A proline in a surface loop of bL21, a protein of the bacterial large ribosomal subunit, marked the site examined here. A nanobody was modelled against this loop and the strands beside it, then altered one design at a time. The structures and the effects on binding were all estimated by computation, and only experiments could confirm them.

Target sequence: MFAVIETGGKQVRVHVGDVVKLDTLPGDVGGEIVFDRVLMLGGSEGDAGDDTRVGSPTVDAATVRGSIVEHGRHKKIHIYTYKPRQNSNRKRAGHRQNYTAVKIESIDG

Starting nanobody: QVQLVESGGGPVEAGGSLRLSCAASGRNFSDLNLAWFRQAPGKEREFLSVLVVYYAMYSIADSVKGRFTMSRDPAKITVYLQMNGLKPEDTAVYYCAARSYYYGPHYSNPATYDDWGQGTQVTVSS

A model of the two together, with the target as the first chain:
Amino acid sequence: MFAVIETGGKQVRVHVGDVVKLDTLPGDVGGEIVFDRVLMLGGSEGDAGDDTRVGSPTVDAATVRGSIVEHGRHKKIHIYTYKPRQNSNRKRAGHRQNYTAVKIESIDG
Amino acid sequence: QVQLVESGGGPVEAGGSLRLSCAASGRNFSDLNLAWFRQAPGKEREFLSVLVVYYAMYSIADSVKGRFTMSRDPAKITVYLQMNGLKPEDTAVYYCAARSYYYGPHYSNPATYDDWGQGTQVTVSS
């Protein structure tokens, strides 16, 4: 029922129907995304048995499909205090807080 | 700099299938985008698909979704384009291209690609 995928040097745990915010990814909104590095599958509901599959390093033939629902920016960090600083904090606030929101459509494996 | 060699093109009847290969060589590039484009005579290069190696992620153009599938050999920097249900309008020179993922999300723009193969001709007869 869940997968752990490796993307961008990070491990992300996902379920079908999740909308996850990831580092900015290429693609248009509505575009199909296929992740082919699935590290783990597991979490069948209602069964107390362990049906977890752990890859070596990936689970063979497993894929996770999603669709891009949004490219956005995280909320801007408040840059100013009561005393304005002379350094370049504004560069950081506008620079690197982008994300891509992906809806997980299927986990196959 | 990445050297790219396409193969697998040729003539095929409508409704048929082909699998194209693109062998990449040079340095090991975990930060590459590897893409397939095509160009029909008198038309601009059309984006088909990309592998973003850093994210282990594929994206496929809507115009060929359901018919074309991109994949890779995990042991090599070799990517494939499986083309099913081919139509005469799929006739084109098919190109493999490479770019750094640092160029951001506009991977469908051919002007952002630094390295190109020589192309392989696909001809679909009616």

Residues are numbered sequentially along each chain, not by an antibody scheme. The proline, target Pro26, lay against the binder's Val52, Met57 and Tyr107. The binder's CDR2 made most of the contacts, with main-chain hydrogen bonds to target Thr7, Gly8, Val34 and Asp36. Each design was compared with the working design, meaning the best so far.

## Design 1: Ala56 to Tyr, Tyr58 to Gly

Replacing two CDR2 residues, Ala56 to Tyr and Tyr58 to Gly, was expected to hurt. Ala56 had rested against target Arg37, and Tyr58 against target Val34 and Asp36. The variant could not be placed reliably, so added bulk at 56 and the missing ring at 58 were only possible causes. The starting nanobody remained the working design.

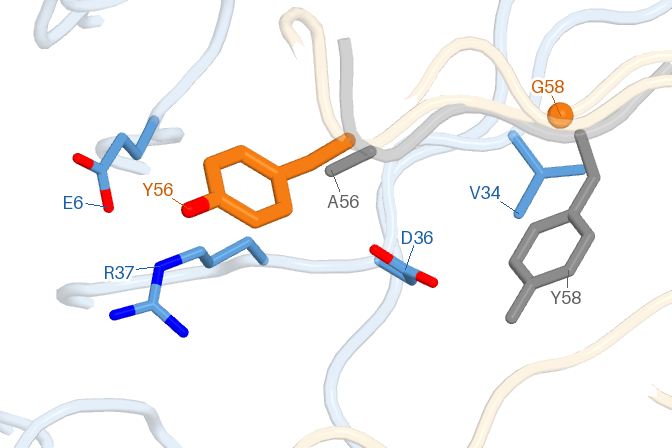
Ala56 to Tyr and Tyr58 to Gly, with old side chains in gray, new ones in orange, and target Glu6, Val34, Asp36 and Arg37 in blue. Only one of the repeated predictions is pictured each time, with dashes for its possible hydrogen bonds; some don't hold up in repeat predictions, and the text doesn't count them.

## Design 2: Gly104 to Trp

The predicted effect of Gly104 to Trp, in CDR3, was negative. The glycine had no lasting target contact, and the variant's placement was uncertain. Glycine permits backbone angles that tryptophan resists, so the loop's shape may have suffered.

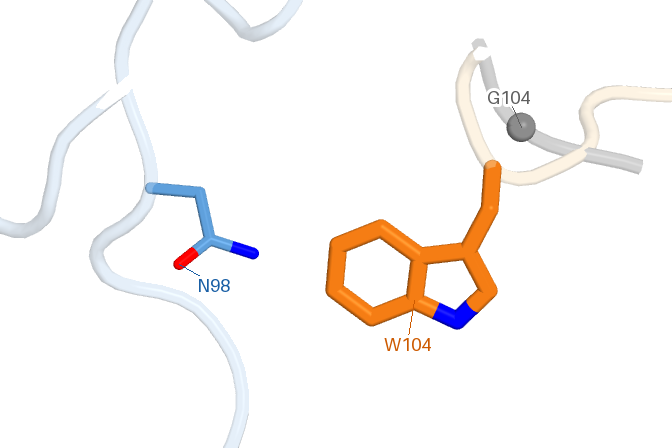
Gly104 to Trp near target Asn98, with the variant laid onto the earlier pose.

## Design 3: Tyr58 to Pro, Ser59 to Thr

Tyr58 to Pro with Ser59 to Thr was predicted to be very damaging. Tyr58 had shared a backbone hydrogen bond with target Val34, while Ser59 only grazed target Glu32. No dependable complex emerged. Proline lacks a backbone NH and could have disrupted the pairing, although its effect was not isolated.

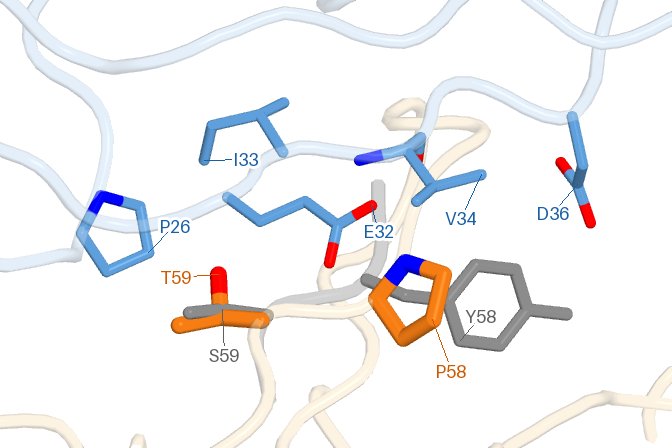
Tyr58 to Pro and Ser59 to Thr, laid onto the earlier pose beside target Glu32, Val34 and Asp36.

## Design 4: Tyr54 to Asn, Ala56 to Met

Together, Tyr54 to Asn and Ala56 to Met were predicted to be tolerated, with no gain to carry forward. Asn54 kept the backbone bond to target Gly8 but lost the tyrosine's packing and side-chain hydrogen bond. Met56 reproduced alanine's contacts with target Asp36 and Arg37. Elsewhere, binder Met57 left target Pro26, while new hydrogen bonds to target Pro26 and Gly30 may have compensated.

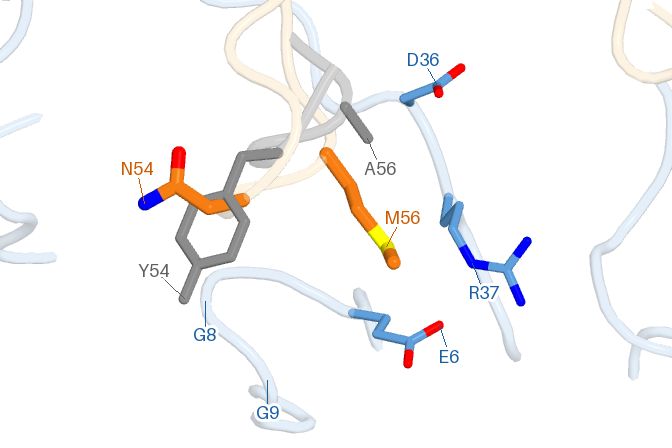
Tyr54 to Asn and Ala56 to Met beside target Gly8, Asp36 and Arg37.

## Design 5: Tyr58 to Phe, Tyr107 to Phe

The modelled interface improved with Tyr58 to Phe in CDR2 and Tyr107 to Phe in CDR3, and both entered the working design. Each replacement removed a hydroxyl and kept the ring. Phe58 retained the backbone bond to target Val34 and lay against target Asp36, giving up the hydrogen bond to Asp36 and the packing on Val34. Phe107 stayed on target Pro26 but lost its Gly27 contacts in this model.

A polar group must shed water to enter an interface, and these hydroxyls may not have repaid that cost. Either replacement could have supplied the gain.

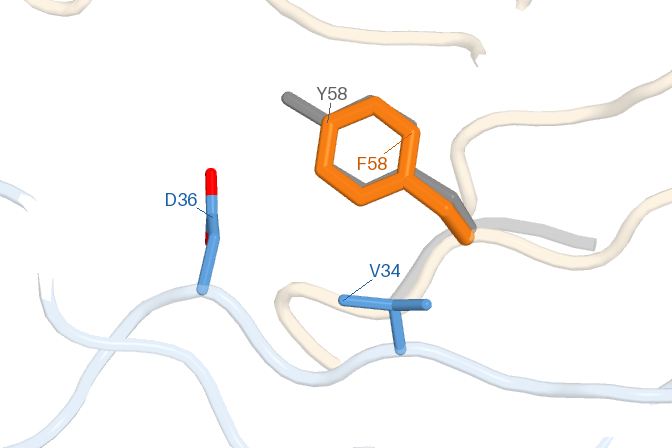
Tyr58 to Phe beside target Val34 and Asp36.

## Design 6: Tyr54 to Phe, Pro110 to Glu

Tyr54 to Phe with Pro110 to Glu was expected to enhance affinity, and the pair was kept. In the working design, the Tyr54 hydroxyl no longer bonded to target Gly8, and phenylalanine preserved the remaining backbone bond and packing. CDR3 position 110 had no stable target contact before or after. The unchanged contacts did not explain the gain or show which replacement mattered.

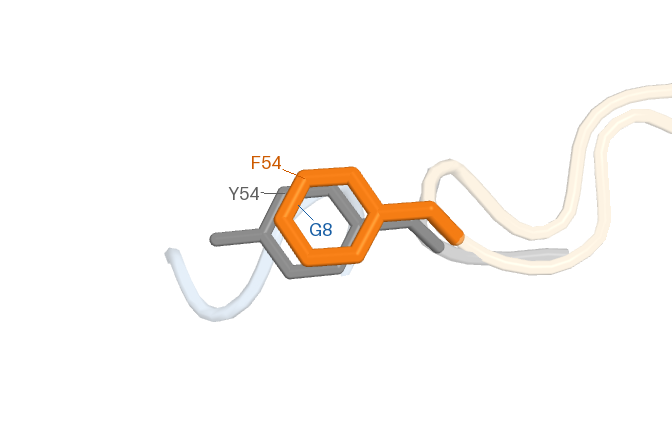
Tyr54 to Phe beside target Gly8.

## Design 7: Ala56 to Tyr, Phe58 to Tyr

With Ala56 to Tyr and Phe58 to Tyr, the modelled interface deteriorated sharply. Tyr56 kept alanine's contacts and also reached target Glu6, while Tyr58 recovered its packing on target Val34 and its hydrogen bond to Asp36. More contacts thus did not mean a better design. Crowding at 56 or the cost of burying a hydroxyl may have outweighed them.

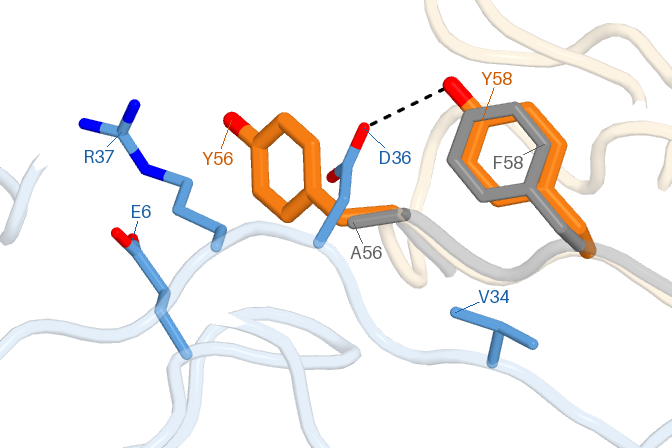
Ala56 to Tyr and Phe58 to Tyr among target Glu6, Val34, Asp36 and Arg37.

## Design 8: Pro105 to Lys, Phe107 to Ala

The predicted effect of Pro105 to Lys and Phe107 to Ala, both in CDR3, was roughly neutral, and neither was adopted. In the working design, both residues touched target Pro26, and Phe107 also reached Gly27. Lys105 made no persistent contact, and Ala107 touched only Pro26. This suggested that the lost CDR3 packing had contributed little.

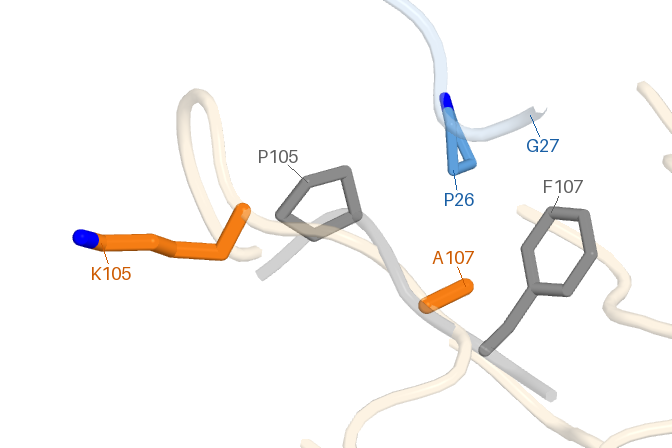
Pro105 to Lys and Phe107 to Ala beside target Pro26 and Gly27.

## Design 9: Tyr55 to His

Tyr55 to His, alone in CDR2, was predicted to be advantageous and joined the working design. Histidine kept the main-chain bond to target Thr7 and the packing against Leu25 and Pro26. It dropped the tyrosine's contact with target Gly8 and hydrogen bond to the Thr24 backbone. The gain belonged to this one replacement, perhaps because a smaller ring fitted more easily beside the target loop.

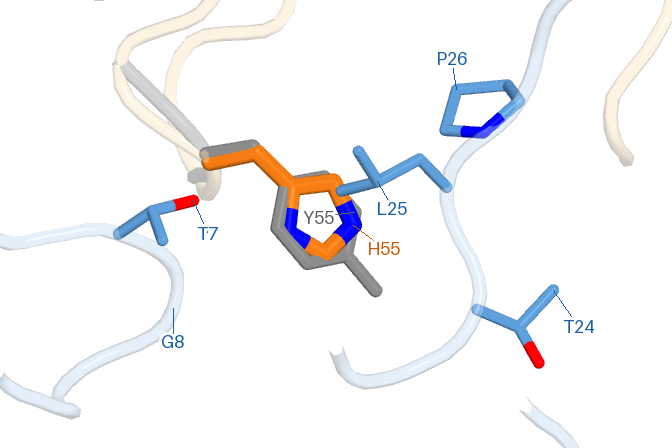
Tyr55 to His among target Thr7, Gly8, Thr24, Leu25 and Pro26.

## Design 10: Ser100 to Asp, His106 to Gly

Ser100 to Asp with His106 to Gly was expected to reduce affinity greatly. Neither CDR3 position consistently touched the target in either version, so contacts offered no explanation. A new charge or a more flexible backbone might have altered the loop.

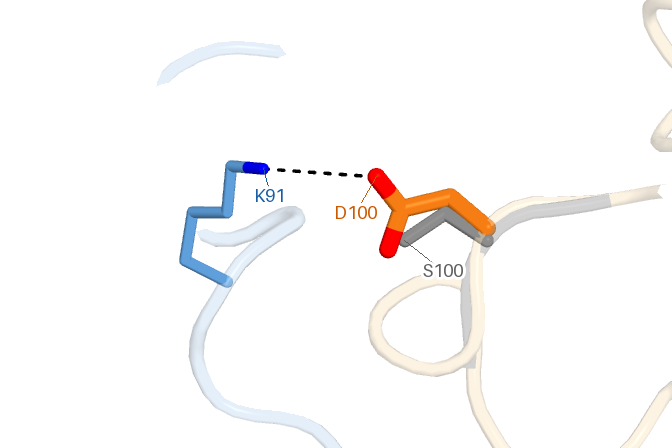
Ser100 to Asp near target Lys91, with the old binder laid onto the new pose.

## Design 11: Asn33 to Thr, Tyr101 to Asn

Asn33 to Thr in CDR1 and Tyr101 to Asn in CDR3 were expected to make little difference, and the working design stood. Neither position engaged the target steadily, before or after. Binder Pro105 lost its packing on target Pro26, again suggesting that this contact was dispensable.

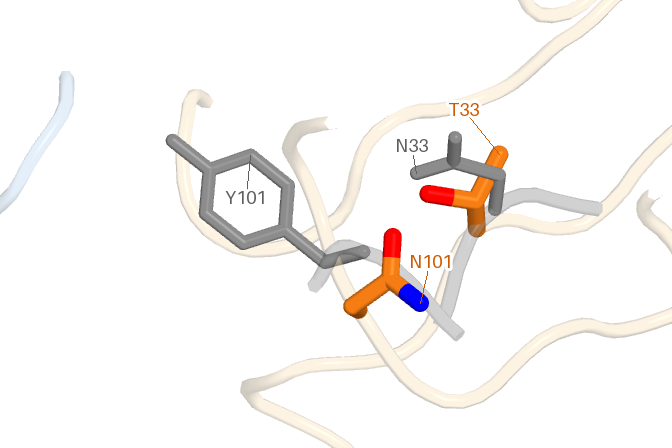
Asn33 to Thr and Tyr101 to Asn, with no target residue close enough to draw.

## Design 12: Phe58 to Tyr, Phe107 to Arg

For Phe58 to Tyr with Phe107 to Arg, the predicted effect was strongly negative. Tyr58 held on to target Val34 but no longer lay against Asp36, and Arg107 only brushed target Pro26 and Gly27. Binder Met57 also left Pro26, and Ser59 lost a bond to the target Glu32 backbone. The restored hydroxyl, a charge beside a nonpolar loop, or both may have been responsible.

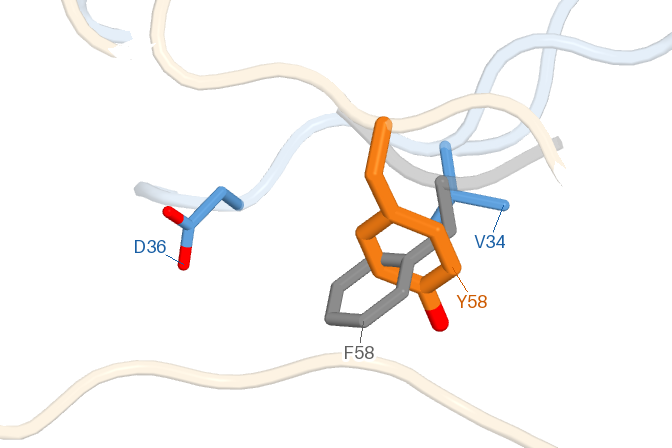
Phe58 to Tyr beside target Val34 and Asp36.

## Design 13: Val53 to Ala

Val53 to Ala, in CDR2, was expected to hurt badly. Neither side chain made a lasting target contact, yet the interface rearranged. Binder Ile60 and Lys65 gained bonds to target Glu32 and Gly30, respectively, while Ser59 lost its Glu32 bond and CDR3 lost some packing on target Pro26 and Gly27. Valine probably supported the binding loop from within the nanobody.

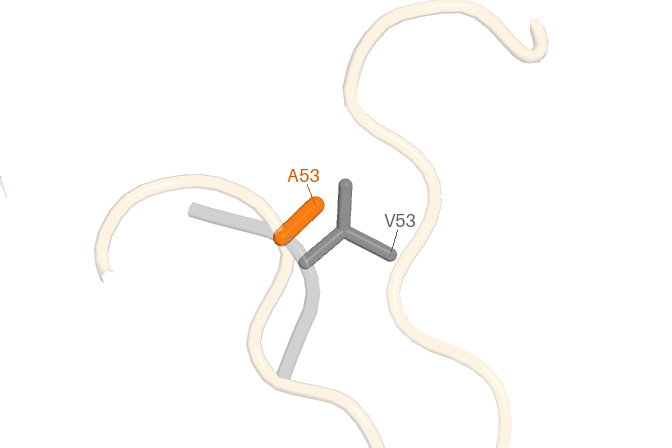
Val53 to Ala, with no target residue near enough to show.

## Design 14: His55 to Asn, Ser59 to Arg

The CDR2 pair His55 to Asn and Ser59 to Arg was predicted to be highly damaging. His55 had lain against target Leu25 and Pro26, and Ser59 had bonded to the target Glu32 backbone. Asparagine may have lacked the ring's packing surface, or arginine may have been too long, but no trustworthy pose was available to tell.

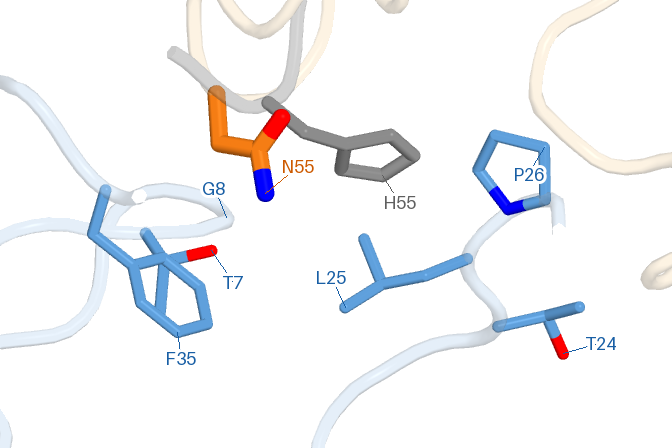
His55 to Asn near target Thr7, Leu25, Pro26 and Phe35.

## Design 15: Phe58 to Lys, Phe107 to Met

Phe58 to Lys with Phe107 to Met was expected to reduce affinity substantially. Flexible chains replaced the rings that had met target Asp36 and Pro26, and the new contacts could not be established. Since alanine had been tolerated at 107, suspicion fell more on Lys58, despite the apparent appeal of a positive charge near an aspartate.

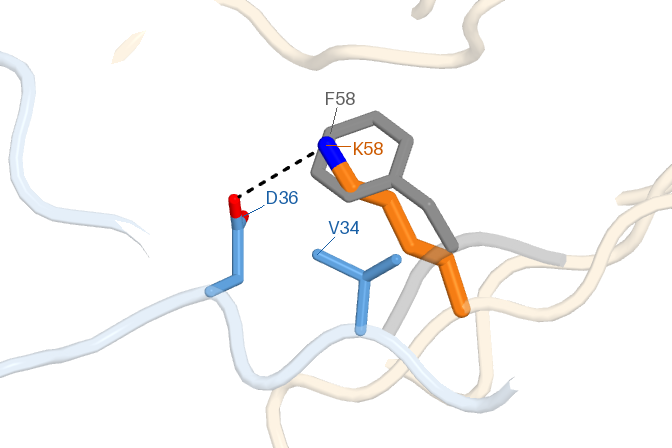
Phe58 to Lys beside target Val34 and Asp36.

## Design 16: Phe54 to Tyr, Phe58 to Trp

After Phe54 to Tyr and Phe58 to Trp, the modelled interface deteriorated markedly. Tyr54 added a hydrogen bond to the target Gly8 backbone. Trp58 kept its backbone bond but leaned on target Val34 instead of Asp36, and the binder shifted. The larger ring may have fitted poorly, though the hydroxyl at 54 could also have contributed.

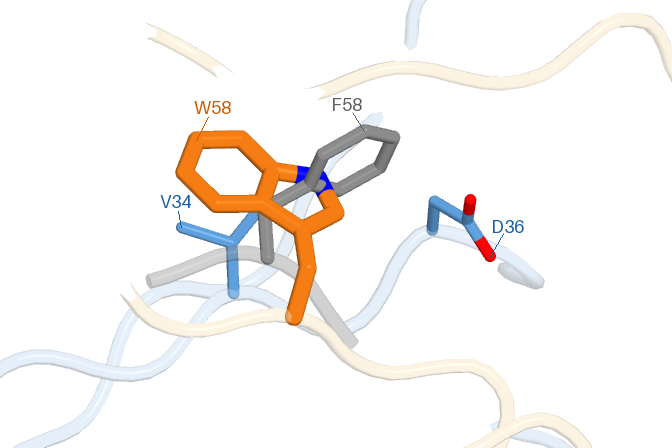
Phe58 to Trp beside target Val34 and Asp36.

## Design 17: Ser100 to Asp

On its own, Ser100 to Asp had a strongly negative predicted effect. The position still made no regular target contact, although framework Lys65 lost its packing on target Glu32. Aspartate was therefore sufficient for a large loss without the glycine of design 10, presumably through an indirect effect on CDR3.

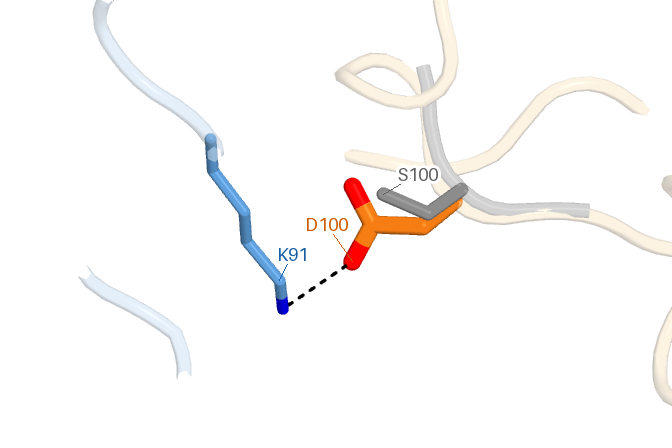
Ser100 to Asp alone near target Lys91, with the old binder laid onto the new pose.

## Design 18: Val52 to Arg, Ser59 to Gly

Combining Val52 to Arg with Ser59 to Gly was expected to hurt severely. Val52 had given target Pro26 a compact nonpolar partner, and Ser59 had bonded to target Glu32. The variant found no convincing placement. Arginine may have crowded the proline, while glycine removed the bonding hydroxyl and could have loosened CDR2.

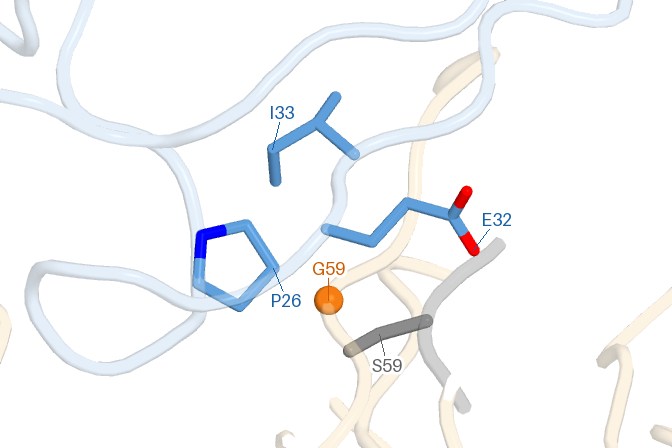
Ser59 to Gly near target Pro26, Glu32 and Ile33.

## Design 19: Val52 to Asn, Ala56 to Arg

Val52 to Asn with Ala56 to Arg was predicted to be very damaging, leaving the working design unchanged. The complex was too uncertain to read contacts from. Judging by the earlier pose, a polar amide would have faced target Pro26 and a positive charge would have approached target Arg37, both plausible mismatches.

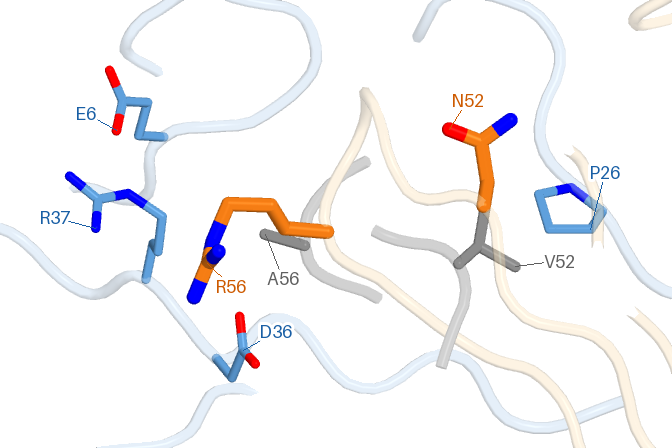
Val52 to Asn and Ala56 to Arg near target Glu6, Pro26, Asp36 and Arg37.

## What the predictions favored

Design 9 was the best overall, with a modelled interface much improved over the start. It carried Tyr54 to Phe, Tyr55 to His, Tyr58 to Phe, Tyr107 to Phe and Pro110 to Glu.

Final nanobody: QVQLVESGGGPVEAGGSLRLSCAASGRNFSDLNLAWFRQAPGKEREFLSVLVVFHAMFSIADSVKGRFTMSRDPAKITVYLQMNGLKPEDTAVYYCAARSYYYGPHFSNEATYDDWGQGTQVTVSS

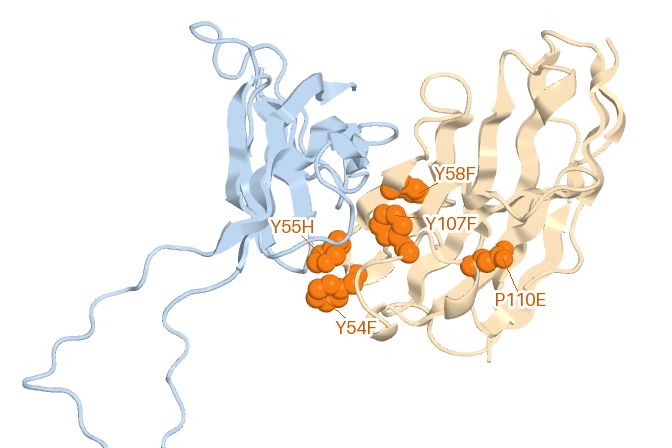
The whole final complex, with the target in pale blue, the binder in pale orange, and side chains that differ from the start as orange spheres.

The predictions favored an interface carried by CDR2, its main chain bonded to target Thr7, Gly8, Val34 and Asp36. They preferred moderate rings without hydroxyls there: phenylalanine at 54 against target Gly8, histidine at 55 against Leu25 and Pro26, and phenylalanine at 58 against Asp36. The binder's nonpolar Val52 and Met57 covered the proline, while Ser59 and Lys65 engaged target Glu32 and Arg72 formed a salt bridge with target Asp36. Positions 57, 65 and 72 were never varied, and the CDR3 packing from 105 and 107 appeared less critical.

The predictions also favored keeping Val53 and Ser100, although neither steadily touched the target, and alanine or possibly methionine at 56. On the less certain evidence of paired replacements, they argued against polar or charged residues at 52, tyrosine or arginine at 56, departures from Phe58 or Ser59, and enlarging a side chain merely to add a contact.